# Nanobody recognition of a SnoaL-like protein

The target is a SnoaL-like domain-containing protein from Phyllobacterium: MPSNSPDVMSLERLARFGEDWRRHDLDACMHYFTDDAVYAASTGSGPGTIFAGRQAIQDELARIFQSLEAGSFKPGACCIAGDRGFALWSLDQRMPDGSIVTFEGIDVFAFRGNFLTLKDSYRKAFA

The starting binder is a nanobody: QVQLQESGGGLVQAGGSLRLSCAASGSVTNIDSMGWYRQAPGKEREFVAGIRKDGKTKYADSVKGRFTISRDNDTVYLQMNSLKPEDTAVYYCAAGVNLSSDKGDYYIYWGQGTQVTVSS

The predicted pose of the binder on its target:
């Protein structure tokens, strides 16, 4: 029995989150997170910096959107299985010397209804 | 942690010159590239000039021949000659750190920016 309840995450809504991120639309992006959401970044301290709660996530997304060119993040294929899911992505990051480095990664999600409670990000390492 | 401190911005007449400096401090051992970007109001940030650890440089076409980037250890300089009103922008220093060996994870540190205003 397919669920069309607005309380269930859909592939369309998850893809729309990726597109809002690509456009650097901070306000739109923040509407996808629960108040107690966690963003586990693929960079930063240790295995990646943890941003817990809506305010910490908003501050970090603002920093990201200021530091990267809009459109450099490219959302890819999504998959949902119950209250979990993932989205593949790539990021074309311009380096200080002017060259472009392409990163590939994946976000692993947990959902509560049609909201994100966890965004756990990973990127492939270079050899 | 790397901190970047820009200096040298200001107001200058068209045709004039400015020299920007950006000093990196903190955990600077792994900085392998440094550069300058700029952002005018209402426009996207754009690349201006960059320099690698090996000394190789790159310039945006709009500044080639007028701007010169140089690096002394963990300080990068941008000599800006023959300035034009369209060079008016906030100039940001950037430093790239490779957090793993080779071409692994990159992290980019940004300065707070320094205003350059070129009046006609």
């Amino acid at each position: 029995m397919p669920s069309n309840s607005p309380d269930v995450m859909s592939l369309e809504r998850l893809a729309r989150f990726g597109e809002d991120w690509r456009r650097h639309d901070l306000d739109a992006c923040m509407h996808y997170f629960t108040d107690d959401a966690v963003y586990a970044a693929s960079t930063g301290s240790g295995p990646g910096t943890i941003f817990a709660g809506r305010q910490a996530i908003q501050d970090e997304l603002a920093r990201i959107f200021q530091s990267l060119e809009a459109g450099s993040f490219k959302p890819g294929a999504c998959c949902i299985a119950g209250d979990r899911g993932f989205a593949l992505w790539s990021l074309d990051q311009r380096m200080p010397d002017g060259s472009i480095v392409t990163f590939e990664g994946i976000d692993v999600f947990a959902f509560r209804g049609n909201f994100l409670t966890l965004k756990d990000s990973y990127r492939k390492a270079f050899a | 942690q790397v901190q970047l401190q820009e200096s040298g911005g200001g107001l200058v007449q068209a045709g004039g010159s400015l020299r920007l400096s950006c000093a990196a401090s903190g955990s600077v051992t792994n900085i392998d590239s440094m550069g300058w970007y700029r952002q005018a109001p209402g426009k996207e940030r754009e690349f201006v000039a960059g320099i690698r650890k090996d000394g190789k440089t790159k310039y945006a076409d709009s500044v080639k021949g007028r701007f010169t980037i140089s690096r002394d250890n963990d300080t990068v300089y941008l000599q800006m000659n023959s300035l034009k009103p369209e060079d008016t922008a906030v100039y940001y220093c950037a430093a790239g750190v490779n957090l793993s060996s080779d071409k692994g994870d990159y992290y980019i540190y940004w300065g707070q920016g320094t205003q350059v205003t070129v009046s006609s």

The site on the target comprises strand residues such as Q93, R94, M95 and F103, a loop carrying P96 and D97, a helix bearing S67, and the C-terminal segment around F126. The nanobody initially meets the loop and its flanks with S33, Y37, F47, R52, K58 and A94. Its Y106 and I108 lie against target M95, and its W110 against target S67.

All structures and all effects on binding described here are computational estimates, not measurements. Numbering is sequential along each chain and follows no antibody scheme. Mutations always refer to the binder, and each design is compared with the template, the best sequence so far.

## The P96–D97 loop and its surroundings

The first design, G35D with G104D, is predicted to weaken binding. In the template, the binder's G35 in CDR1 only grazes target P96, and its G104 in CDR3 grazes target F103 and F126. The variant has no reliable pose, but a charge beside the nonpolar proline ring is one plausible cost.

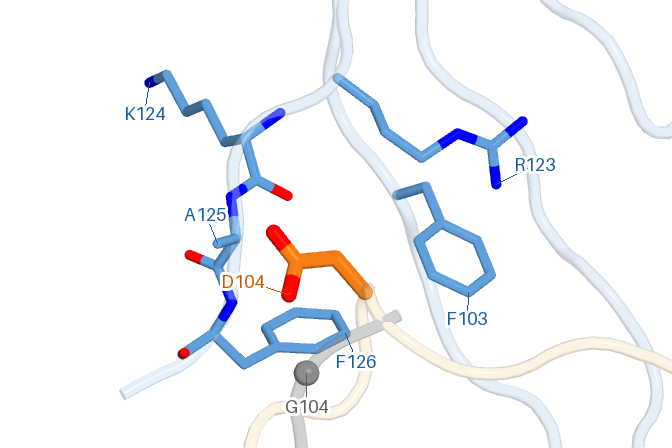
G104D overlaid on the template pose near target F103 and R123–F126, with the old residue gray, the new one orange and the target blue. Here and below, any dashes link polar atoms that lie close in one sampled model; the text counts only contacts that most of the models share.

Weaker binding is also predicted for G35A, G50D, G104D and I108T together. Again the pose is uncertain. Threonine offers less hydrophobic surface than the isoleucine that rests on target Q93, M95 and P96, while G50D in CDR2 may bring like charges together at target D97.

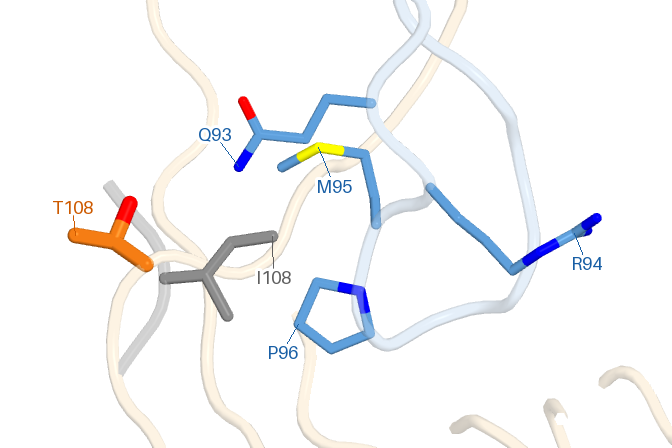
I108T overlaid on the template pose beside target Q93–P96.

The combination of R52N, K58N, G96L and D102Y is predicted to strengthen binding. In CDR2, N52 touches target D97 more lightly than arginine did, but N58 trades lysine's contact with target G98 for a hydrogen bond to the D97 backbone. In CDR3, L96 covers target P96, which glycine hardly reached, while Y102 gives up a faint contact with target A127 and finds no stable partner. The binder's Y37 also gains target P96, although its Y106 loses target V101 and F126 and its I108 loses target M95. Closer enclosure of the loop may outweigh these losses. This design becomes the template.

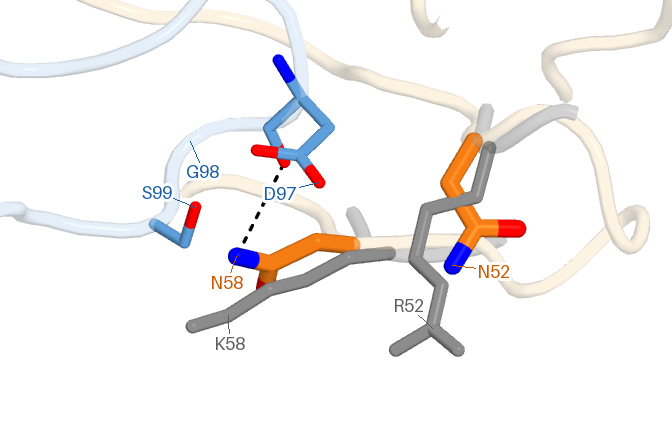
K58N and R52N beside target D97, G98 and S99.

With A94S, L96M and G104D, predicted binding is essentially unchanged, and the template is retained. The binder's S94 meets target P96 as alanine did, and its M96 extends the leucine's contact to target M95. Its D104 brushes target F103 and K124–F126, so an aspartate can apparently be accommodated here.

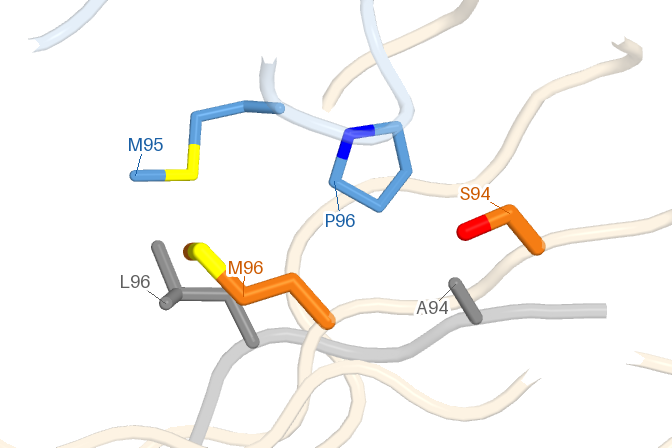
L96M and A94S beside target M95 and P96.

Pairing G35Y with G50Y is predicted to weaken binding greatly. Both glycines lie at the edge of target P96, and the modelled complex is unreliable once they are replaced. Aromatic rings probably fill space that the target loop needs.

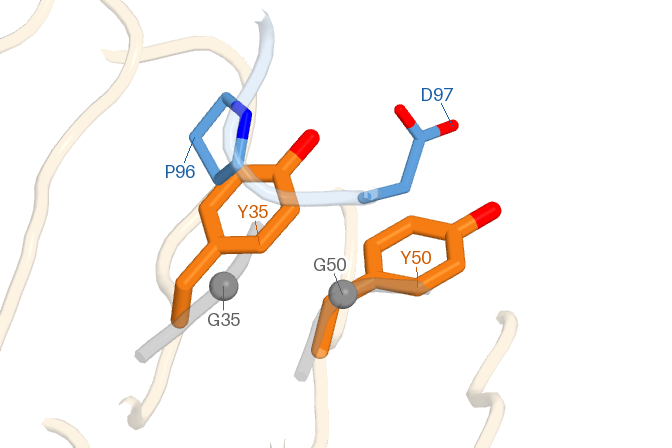
G35Y and G50Y near target P96 and D97.

## CDR3, the strands and the C-terminal segment

N98Y together with Y102F is predicted to strengthen binding. Neither original side chain has a persistent target contact. Now the binder's Y98 skims target M95, and its F102 rests against target A125, where a ring without a hydroxyl may better suit the small nonpolar side chain. Both mutations enter the template.

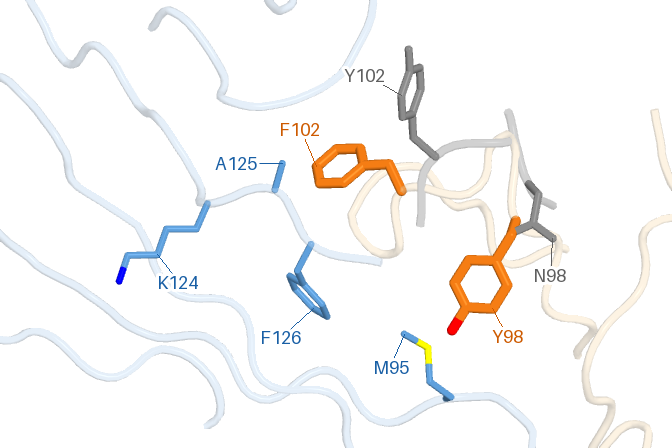
Y102F and N98Y with target M95 and K124–F126.

A large loss of binding is predicted for G35H, F102Q and G104S. No dependable pose emerges. Glutamine replaces the ring that met target A125, and histidine may crowd target P96; the effect of serine, near target T43 and F103, cannot be separated from these.

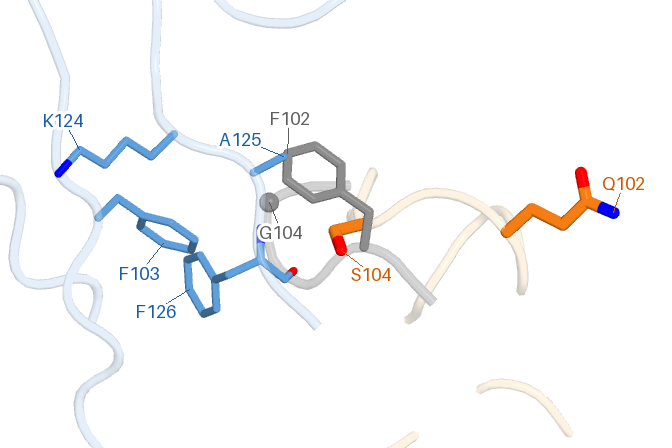
G104S and F102Q overlaid on the template pose near target F103 and K124–F126.

The set N58D, F102Y and Y106Q is predicted to weaken binding. The binder's Y106 hydrogen-bonds to target Q93 and lies against Q93, M95 and F103, whereas glutamine only brushes the latter two. Its Y102 loses target A125, and its D58 keeps just a faint contact with the like-charged target D97. Reduced nonpolar burial is a likely cause.

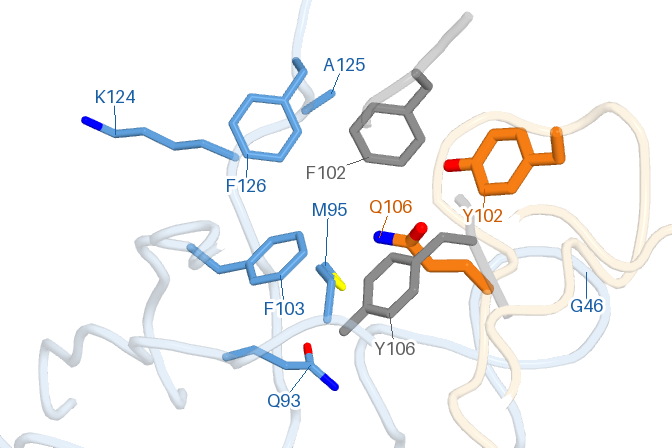
Y106Q and F102Y with target Q93, M95, F103 and A125.

L96I, G104L and Y106N together are predicted to weaken binding sharply. The placement of the binder becomes uncertain. Asparagine is probably too short and polar to replace the ring over target M95 and F103. Isoleucine also changes the shape presented to target M95 and P96, and leucine adds bulk near target F103.

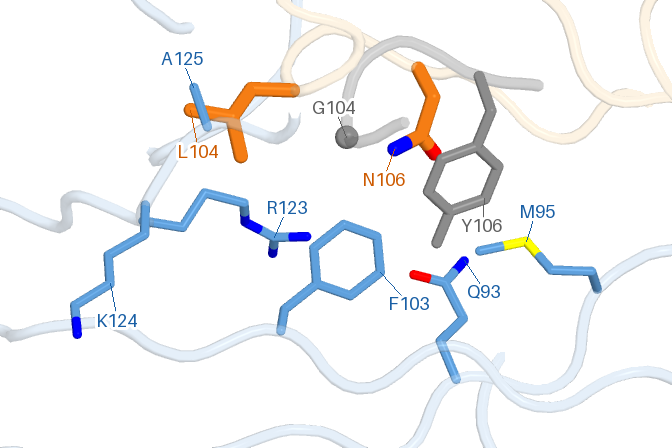
Y106N and G104L near target Q93, M95, F103 and R123.

Binding is predicted to be much weaker with S33A, K103L, G104Q and Y106S, which yield no trustworthy pose. In the template, the binder's S33 contacts target D97, and its K103 lies along target F126 and A127, with a backbone-to-backbone hydrogen bond to F126. Leucine could in principle keep that bond, so loss of the ring at binder position 106 is an easier explanation, though not an isolated one.

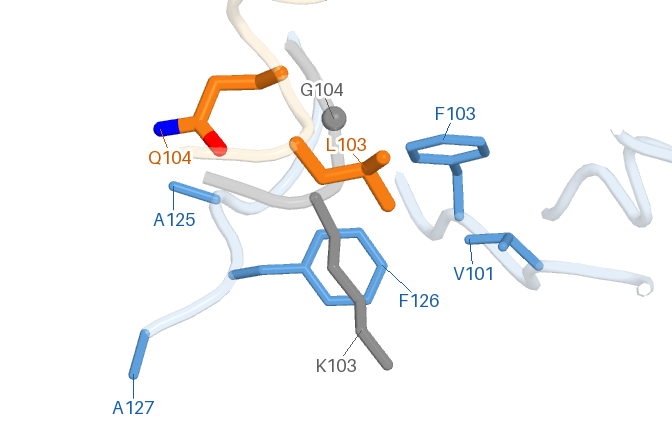
K103L and G104Q near target F103 and A125–A127.

For S33D, N58D, F102V and Y106L, the prediction is a marked weakening of binding. Without a credible pose, the reasons remain tentative. The new aspartates may repel target D97, while valine and leucine keep the nonpolar character of the CDR3 rings but lack their broad, flat faces.

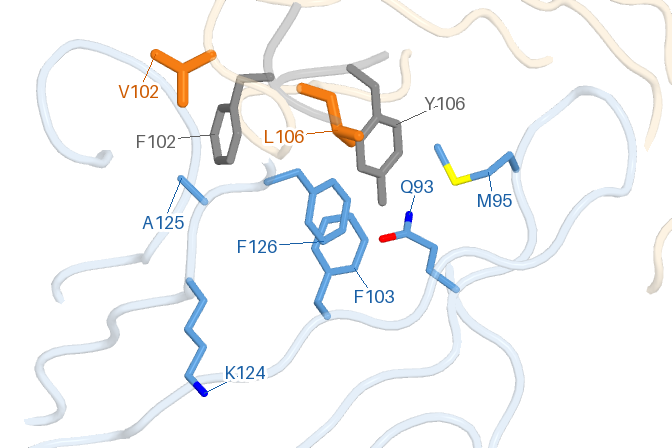
Y106L and F102V near target Q93, M95, F103 and A125.

## Both sides of the interface

Introducing G35L, L96F, Y98E and I108L is predicted to weaken binding substantially. The binder cannot be placed with confidence. Its positions 35, 96 and 108 all border target P96, so larger or differently branched side chains may spoil the fit. Glutamate also puts a charge where tyrosine skimmed target M95.

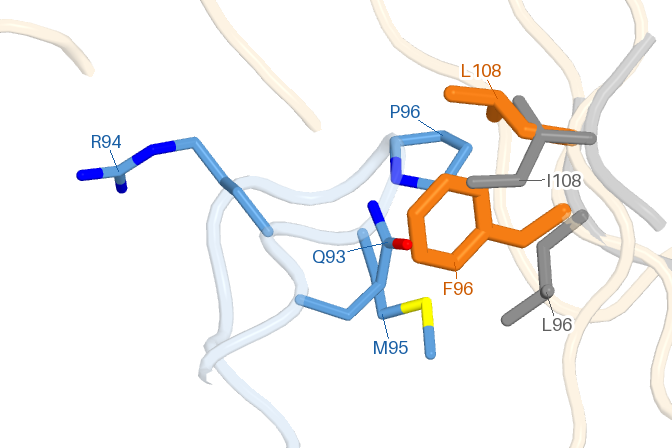
I108L and L96F overlaid on the template pose beside target Q93–P96.

Far weaker binding is predicted when S33G, G50V, N52K and A94V are combined. Here too the pose is unresolved. Lysine might be expected to suit target D97, which the binder's S33 and N52 both contact, but glycine removes a side chain there and the valines may crowd target P96.

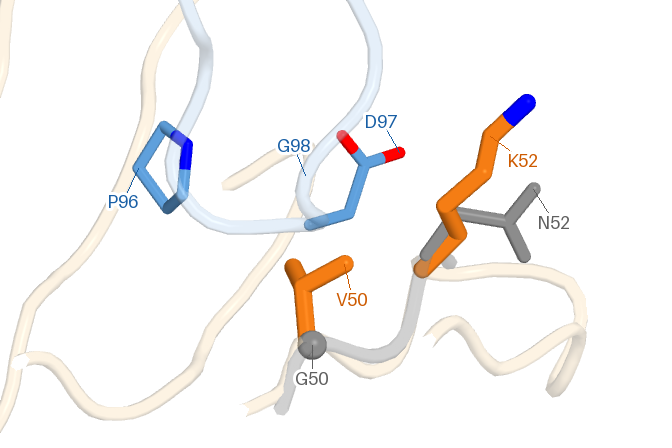
G50V and N52K overlaid on the template pose near target P96, D97 and G98.

The design carrying M34L, G50D, F102Y and K103E is predicted to weaken binding severely, and it has no reliable pose. The binder's M34 and G50 only graze target P96 and D97, where an added aspartate may be repelled. Tyrosine may again forfeit the contact with target A125, and glutamate reverses the charge beside the target's C-terminus.

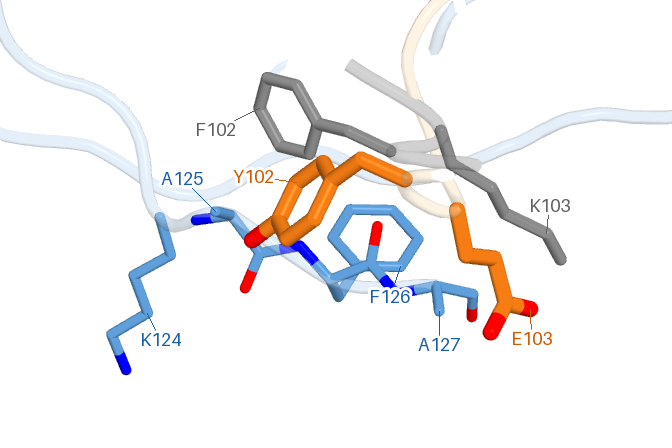
F102Y and K103E overlaid on the template pose beside target K124–A127.

Together, V28T, K103P and Y106F are predicted to strengthen binding greatly. Binder position 28 has no lasting target contact before or after. The binder's P103 stays against target F126 but loses the backbone hydrogen bond and the contact with A127. Its F106 gives up the hydrogen bond to target Q93, still rests on Q93, M95 and F103, and also reaches target L68. Elsewhere, binder F102 gains target T43, and binder Y107 meets target S67 and hydrogen-bonds to the backbone of target R63. Proline may stiffen CDR3 while phenylalanine settles into a hydrophobic patch, but their contributions are not separable. These mutations are kept.

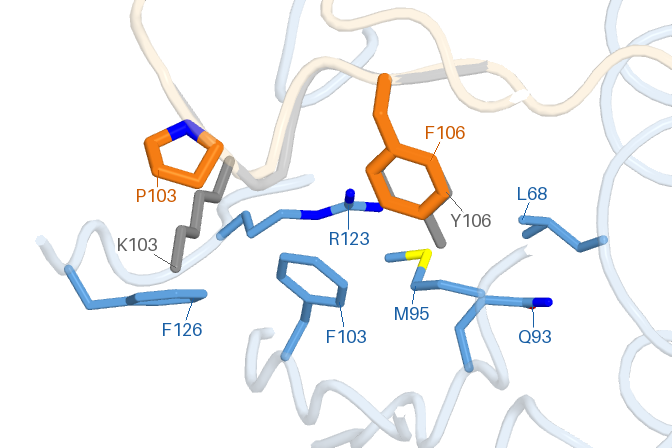
Y106F and K103P with target L68, Q93, M95, F103 and F126, the previous binder overlaid on the new pose.

## The preferences of the site

The best design overall carries V28T, R52N, K58N, G96L, N98Y, D102F, K103P and Y106F. It has a confidently modelled interface and is predicted to bind far more strongly than the starting nanobody.

Its sequence is: QVQLQESGGGLVQAGGSLRLSCAASGSTTNIDSMGWYRQAPGKEREFVAGINKDGKTNYADSVKGRFTISRDNDTVYLQMNSLKPEDTAVYYCAALVYLSSFPGDFYIYWGQGTQVTVSS

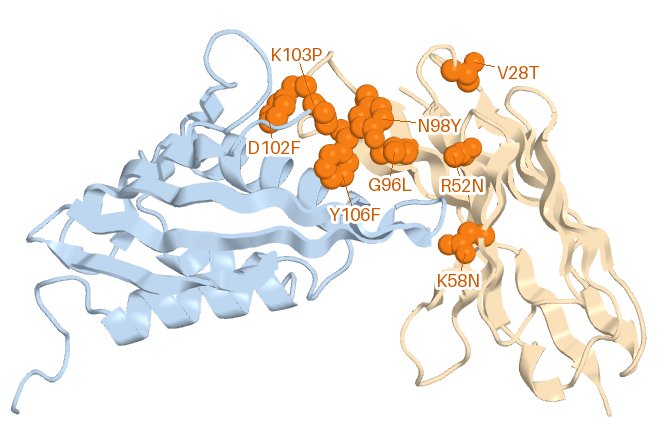
The final complex, with the target pale blue, the binder pale orange and the side chains that differ from the start as orange spheres.

The predictions favor a close, mostly nonpolar fit around target M95 and P96, supplied by the binder's A94, L96 and I108, with serine at 94 and methionine at 96 apparently tolerated. Framework Y37 and F47 support this region, and neutral polar S33 and N58 meet target D97. In CDR3, they favor phenylalanine at 106 against target L68, Q93, M95 and F103, phenylalanine at 102 against target T43, R123 and A125, and proline at 103 against target F126. Hydrogen bonds from binder G104 to target R123, and from binder Y107, I108 and W110 to the target helix, complete the modelled interface.

Every design that replaces binder G35 or G50, removes the aromatic ring at 106, or adds an acidic residue near target D97 is predicted to bind more weakly. These changes always occur alongside others, so the individual causes remain inferences, but the predictions favor avoiding them and leaving room for the target's loop.